# Design review of a minibinder against a bacterial GYD domain-containing protein

A phenylalanine in a loop between two strands was the landmark of the site on this target, a bacterial GYD domain-containing protein. Beside it lay an aspartate, and beyond that a helical patch of valine, leucine and lysine.

Target sequence: MGMYVMLTKISPYAVKNLEKLKEIEQHAKRLIEENCPSVRWIMNLVVFGPYDYLDIFEAKDDEEAAKVAMIIRSFGHATTETWPAIYWKDFKGIIEKIKIDYS

Starting minibinder, 92 residues: DDDDDDDDAELLWSFILHVIAAKVLARELAAARRAGDNSGRGRRKRRRLRALIRFHLRAARDDIDAVRNPSLRALMRRMRQYARRYIARVLQ

Folding the sequences together gives this model.
Amino acid sequence: MGMYVMLTKISPYAVKNLEKLKEIEQHAKRLIEENCPSVRWIMNLVVFGPYDYLDIFEAKDDEEAAKVAMIIRSFGHATTETWPAIYWKDFKGIIEKIKIDYS
Amino acid sequence: DDDDDDDDAELLWSFILHVIAAKVLARELAAARRAGDNSGRGRRKRRRLRALIRFHLRAARDDIDAVRNPSLRALMRRMRQYARRYIARVLQ
Repeated sequence: MGMYVMLTKISPYAVKNLEKLKEIEQHAKRLIEENCPSVRWIMNLVVFGPYDYLDIFEAKDDEEAAKVAMIIRSFGHATTETWPAIYWKDFKGIIEKIKIDYS
Repeated sequence: DDDDDDDDAELLWSFILHVIAAKVLARELAAARRAGDNSGRGRRKRRRLRALIRFHLRAARDDIDAVRNPSLRALMRRMRQYARRYIARVLQ
């Protein structure tokens, strides 16, 4: 299992028909549920910056995470960036293993 | 009653989409300004984008005004303010 941050930008064309956009988003959700069975949503955010959505999820592996992104992009309504991520506390343990003694 | 909660949920969904549309169109307007097309066609495009941004921000306000739950209405007002701050930054 891995953790991923996905940032979504809605395309300018998609906002010309908000009812269609709503339908596309509902359809994408169903396809992810059907095709990405190990996905667990940790956070789903509407954000007020250069991106429109920020979603944090767990997936089986990079292939399943890529499938989520591909499903969303397949409708042509949005672009995505998907980044693997690690909790800071888990990263902290890695840092402690590489500490160097000063003398 | 129970119908009030369903109505508020639909208004929130409508509101979120209008907010997203306004933000997306602001990014589009910023890109059009960077393109520097000073022809009549370029100026009309930018004027139309400004009008659409205003339309969506007004529609989002109308959704806020129609919401019955006062806590949800207060949250939606804050969300709209965040969107307006972003739009102002993008278009400065």

All structures and effects on binding were computed, and none was measured.

The binder's first helix ran across the site, from Glu10 beside target Lys22 to Glu28 on target Pro12, while its third helix rested against target Phe48. Each round made replacements in the parent, meaning the best binder design up to that point.

Round 1. E10I, L17I and L25Q greatly reduced predicted binding. Binder Ile10 could not keep the glutamate's salt bridge to target Lys22, and Ile17 held target Leu18 but lost Leu21. Binder Gln25 still lay against target Val15, putting an amide on a nonpolar surface. Any of these could have contributed, and the starting design remained the parent.

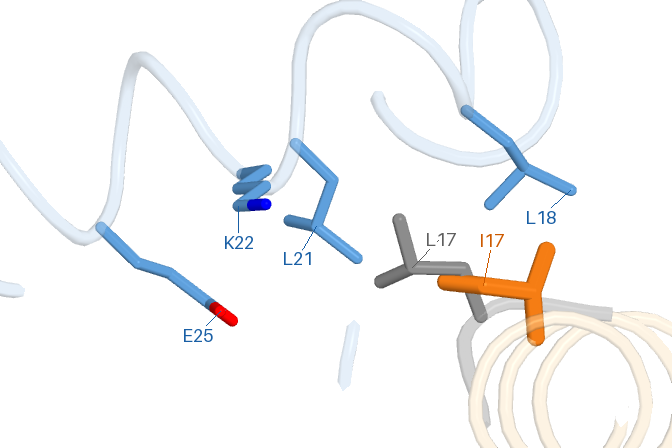
L17I near target Leu18, Leu21, Lys22 and Glu25, with the old side chain gray, the new one orange and target residues blue. Dashes in these pictures mark polar contacts in a single prediction; the text goes by what most predictions agree on, which may be fewer bonds.

Round 2. With H56I and Y86F, the design underperformed in silico. Binder Phe86 covered target Phe48, Gly49 and Pro50 as the tyrosine had, while Ile56, in the second helix, lost the histidine's faint contact with target Val15 and Leu18. The first helix also lost packing on target Leu21, Gln26 and Val46, so the cost may have been indirect.

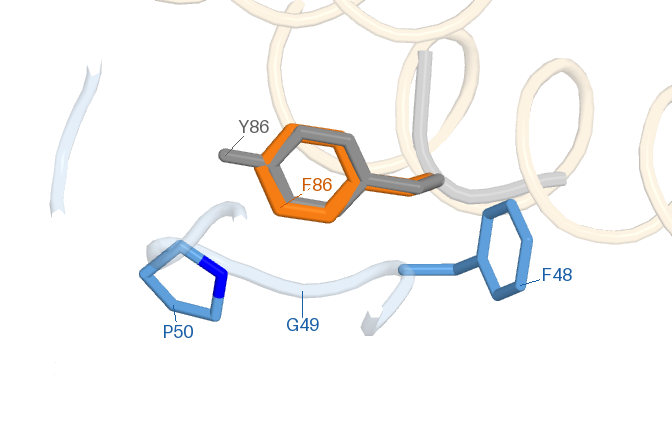
Y86F beside target Phe48, Gly49 and Pro50.

Round 3. L25Y, R27Q and R78Q gave a better predicted binder. Binder Tyr25 took over the leucine's place on target Val15. Gln27 of the binder kept a hydrogen bond to the backbone of target Pro50 but gave up the salt bridge to Asp52, and binder position 78 stayed outside the interface. A new hydrogen bond from binder Lys23 to the backbone of target Val47 may have helped. All three replacements were carried forward in the new parent.

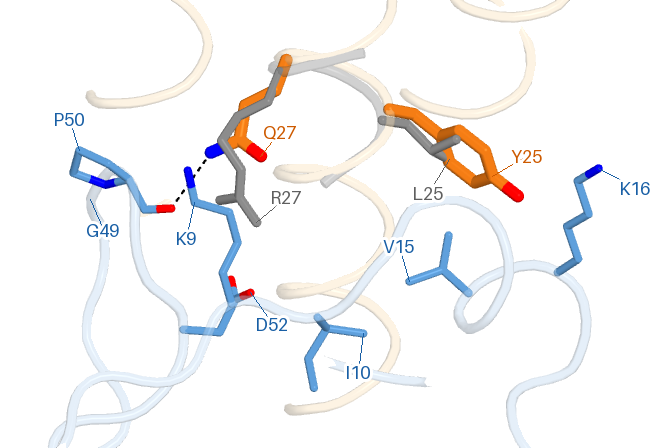
R27Q and L25Y with target residues including Val15, Pro50 and Asp52.

Round 4. I20R and H56M made a far poorer predicted binder, which could not be placed reliably on the target. The parent's Ile20 had nestled against target Ile10, Asp52 and Tyr53, whereas its His56 only grazed target Leu18. Forcing a long, charged arginine into the isoleucine's space seemed the likelier cause.

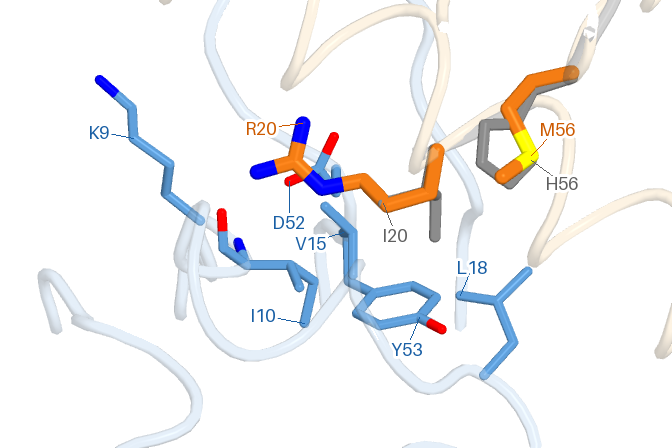
I20R and H56M laid onto the parent's pose, near target Ile10, Leu18, Asp52 and Tyr53.

Round 5. Predicted binding fell sharply with L17F and A21G. Binder Phe17 kept the leucine's contacts with target Leu18, Leu21 and Lys22 and added Glu25, but binder Gly21 scarcely reached target Val15. Packing on target Gln26 and Val46 also disappeared. Glycine may have loosened the helix, or the larger ring may have disturbed its fit.

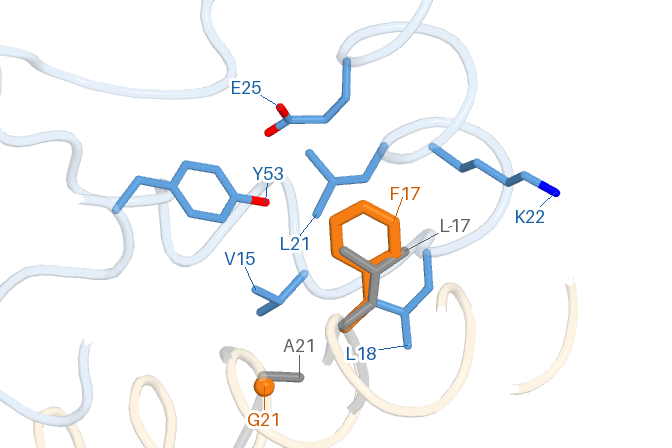
L17F and A21G facing target Val15, Leu18, Leu21, Lys22 and Glu25.

Round 6. Y25K, E28I and A83L underperformed by a wide margin in silico. Binder Lys25 only brushed target Pro12 and Val15, a weak substitute for the tyrosine's packing, while binder Ile28 stayed on Pro12. In the third helix, Leu83 pressed on target Phe48 and binder Tyr86 lost target Pro50, suggesting crowding around the loop.

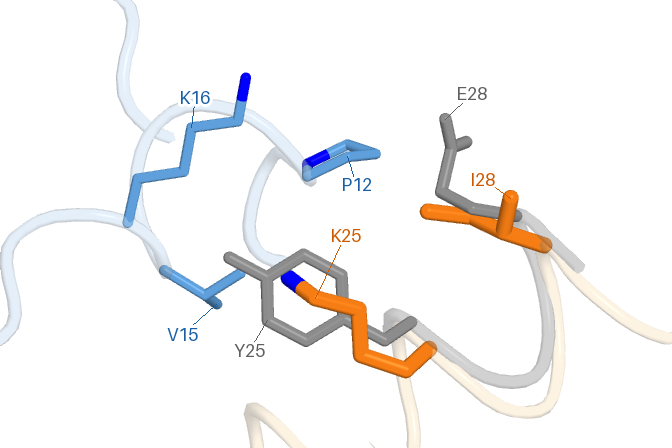
Y25K and E28I near target Pro12, Val15 and Lys16.

Round 7. A21L with E28I left predicted binding much reduced, and no dependable complex emerged. In the parent, Ala21 had sat against target Val15 and Glu28 against target Pro12. Leucine was plausibly too large where the helix approached so closely, although the lost glutamate could also have mattered.

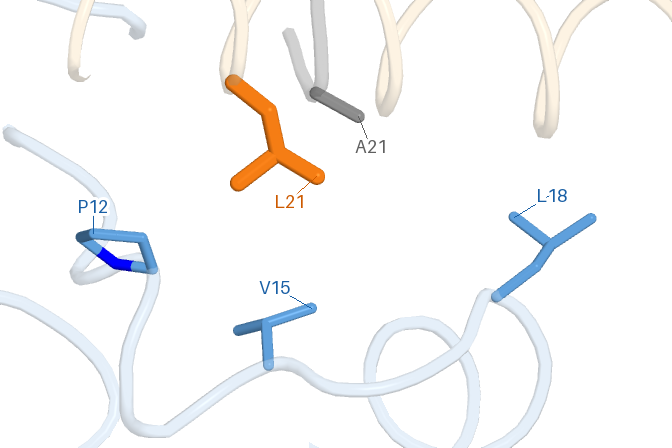
A21L among target Pro12, Val15 and Leu18.

Round 8. The combination of E10Q, Y25M and A83V was a much poorer predicted binder. Binder Gln10 offered target Lys22 a hydrogen bond in place of a salt bridge, and Met25 lay on target Pro12 instead of Val15. Binder Val83 gained contact with target Phe48 as binder Val19 lost it, so added bulk again appeared to displace existing packing.

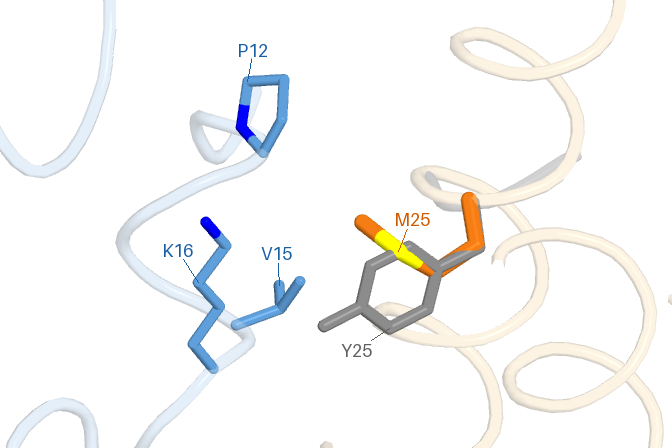
Y25M beside target Pro12, Val15 and Lys16.

Round 9. L17P, K23R and Y82Q heavily underperformed in silico, leaving the binding arrangement uncertain. The parent's Leu17 had covered target Leu18, Leu21 and Lys22, its Lys23 had bonded to the target's loop backbone and Asp52, and its Tyr82 had leaned on target Phe48. Proline, which interrupts helical hydrogen bonding, was a natural suspect but was not tested alone.

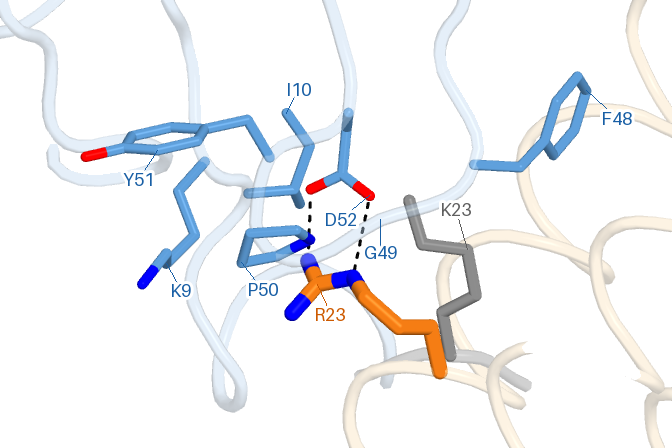
K23R with target Lys9, Ile10 and Phe48 through Asp52.

Round 10. After W13D, V24A and D62R, predicted binding was essentially unchanged. Binder Asp13 lost nearly all the tryptophan's packing on target Lys22 and Gln26, and Ala24 kept target Val15 but not Pro12. Binder position 62 made no lasting contact in either form. The lost packing seemed dispensable, unless the replacements offset one another, and the parent was kept.

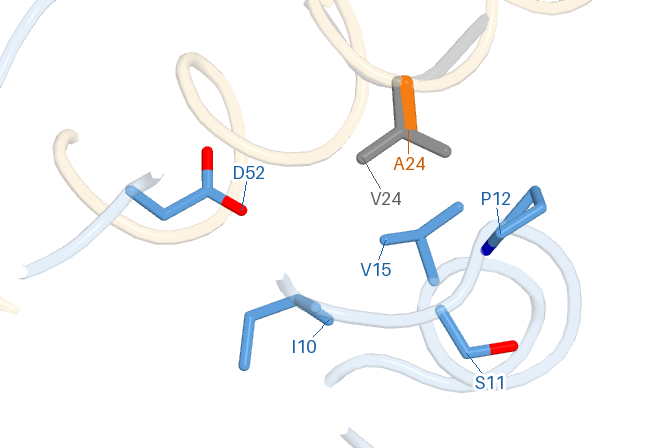
V24A near target Ile10, Pro12 and Val15.

Round 11. D1S, K23Q and Y82S reduced predicted binding. Binder Gln23 and Ser82 both still touched target Phe48, and the binder's first residue stayed off the interface. However, glutamine lost the lysine's salt bridge to target Asp52 and its hydrogen bonds to the backbone of Val47, Gly49 and Tyr51. New bonds elsewhere, to target Lys9 and Gly49, apparently did not compensate.

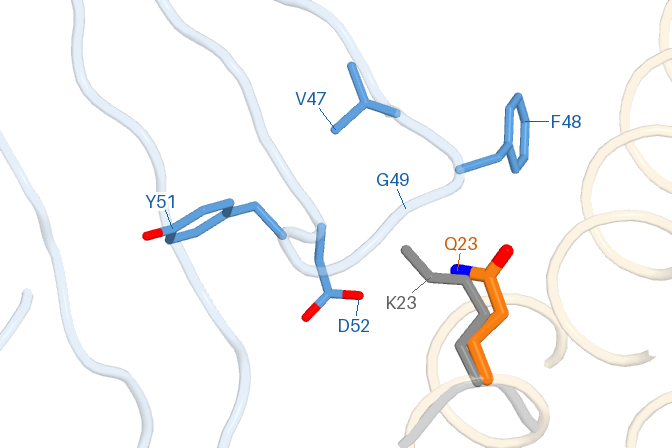
K23Q beside target Val47, Phe48, Gly49, Tyr51 and Asp52.

Round 12. K23L and V24W produced a far poorer predicted binder. Binder Leu23 retained target Phe48 but none of the lysine's polar bonds, while Trp24 spread along target Lys9 through Tyr13. The binder shifted, bringing its Glu10 near the like-charged target Glu19. A lost anchor and a bulky ring probably unseated the helix between them.

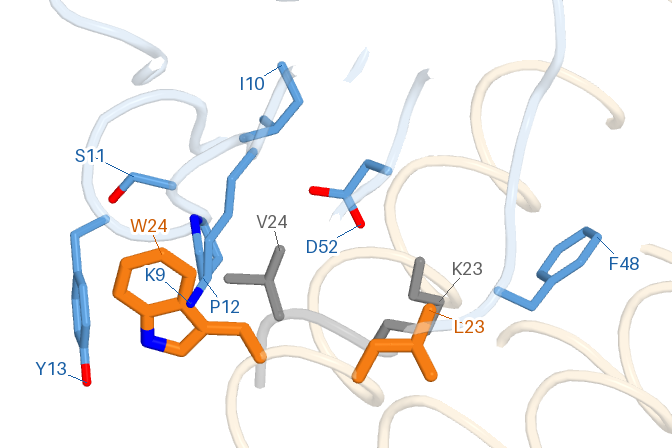
V24W and K23L with target Lys9 through Tyr13, Phe48 and Asp52.

Round 13. The E10Y and K23R variant underperformed the parent in silico. Binder Tyr10 traded the salt bridge with target Lys22 for a hydrogen bond to Glu19. Binder Arg23 still paired with target Asp52 but bonded to the backbone of target Ile10 instead of the Phe48 loop. Positive charge alone thus seemed insufficient to reproduce the fit of lysine's compact ammonium group.

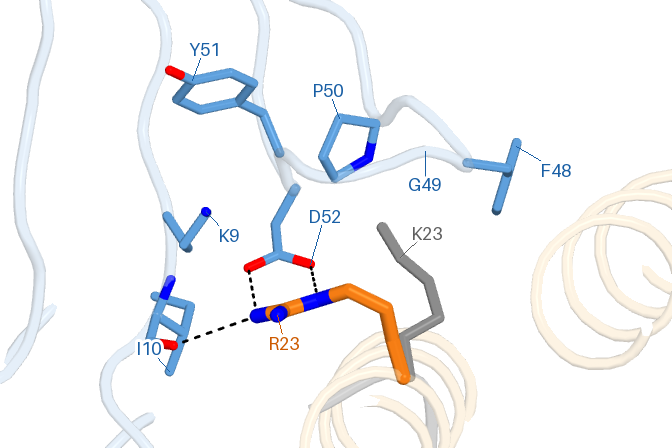
K23R near target Ile10, Gly49, Tyr51 and Asp52.

Round 14. I16A and Y86S lowered predicted binding. Binder Ala16 no longer reached target Val46, and Ser86 merely skimmed target Phe48 and Gly49, where the tyrosine had covered both along with Pro50. Each truncation removed packing surface, which probably accounted for the decline.

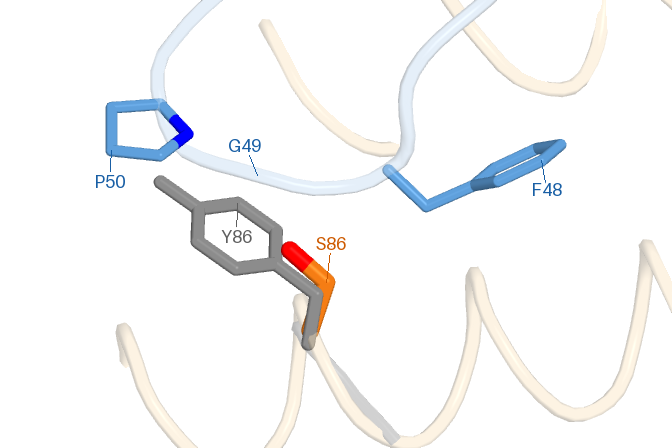
Y86S facing target Phe48, Gly49 and Pro50.

Round 15. With E10Q, E28Q and A83V, predicted binding dropped steeply. Binder Gln28 remained on target Pro12. As in round 8, binder Gln10 made only a hydrogen bond to target Lys22, and Val83 met target Phe48 while binder Val19 lost it. The repetition cast suspicion on the two shared replacements without separating them.

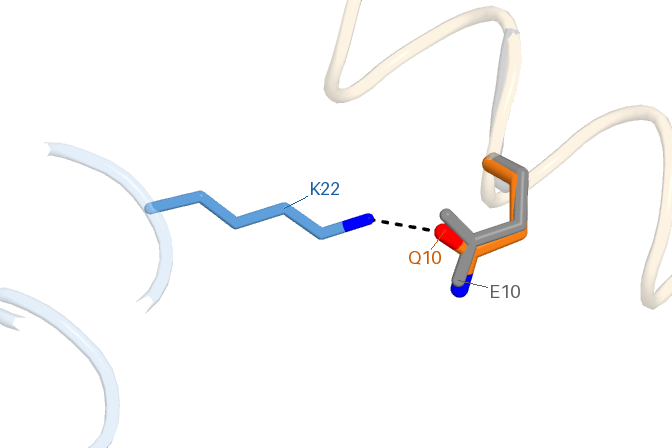
E10Q opposite target Lys22.

Round 16. H18M, Q27R and Y86Q yielded a poorer predicted binder. Binder Met18 stayed on target Leu18, and Arg27 regained the salt bridge to target Asp52 and added a bond to the backbone of target Ile10. Binder Gln86, however, lost target Phe48, and first-helix packing on target Lys22 and Gln26 thinned. These losses may have outweighed the polar gains.

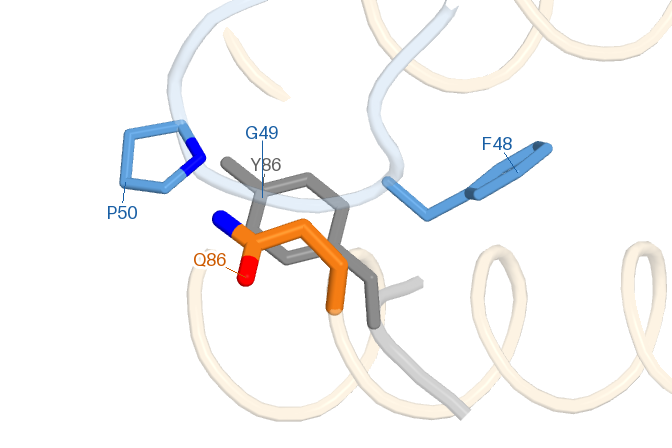
Y86Q alongside target Phe48, Gly49 and Pro50.

Round 17. I16T and H18I outperformed the parent in silico. Binder Thr16, branched like isoleucine, kept the contact with target Val46, while Ile18 touched target Leu18 less than the histidine had. The gains lay nearby, where binder Trp13 reached target Glu25, Ser14 hydrogen-bonded to target Lys22 and Ala21 met target Leu18. The helix may have settled more snugly, and both replacements were kept.

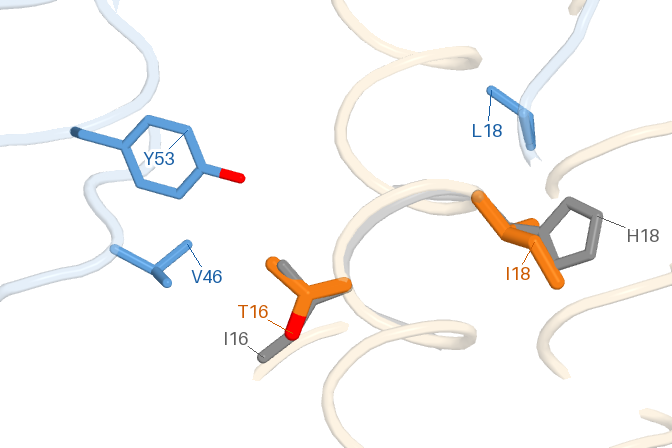
I16T and H18I near target Leu18, Val46 and Tyr53.

The best design came from round 17 and carried I16T, H18I, L25Y, R27Q and R78Q. It was a better predicted binder than the starting design, with a confidently modelled interface.

Final sequence: DDDDDDDDAELLWSFTLIVIAAKVYAQELAAARRAGDNSGRGRRKRRRLRALIRFHLRAARDDIDAVRNPSLRALMRQMRQYARRYIARVLQ

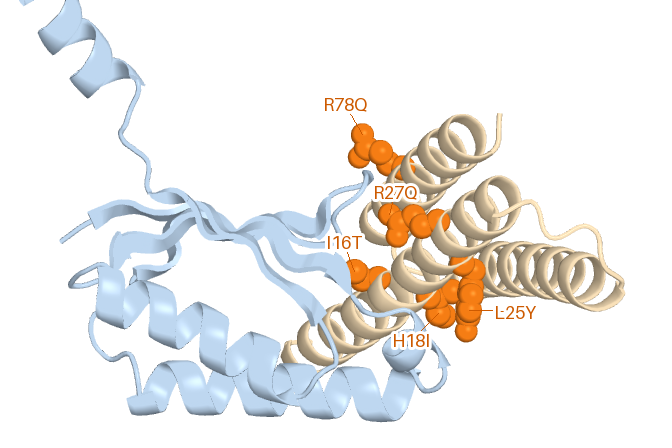
The whole final complex, with the target pale blue, the binder pale orange and side chains that differ from the start as orange spheres.

Because replacements always came in groups, preferences at single positions remained inferences. At the target's Phe48 loop, the predictions favored a lysine at binder position 23, able to bond to the backbone while pairing with target Asp52. They also favored enclosing Phe48 with binder Val19, Met79, Tyr82 and Tyr86, leaving a small alanine at 83.

Along the binder's first helix, the predictions favored aliphatic Leu17 and Ile20 on the target's nonpolar surface, alanine at 21 and tyrosine at 25 against target Val15, and glutamates at 10 and 28 beside target Lys22 and Pro12. Threonine sufficed at binder position 16 and glutamine at 27, isoleucine was accepted at 18, and 13 and 24 tolerated smaller residues. The predictions disfavored designs that replaced binder Lys23, Glu10 or Tyr86, put a charge at 20, brought proline or glycine into the first helix, or added bulk at 21, 24 or 83, even where that bulk made new contacts.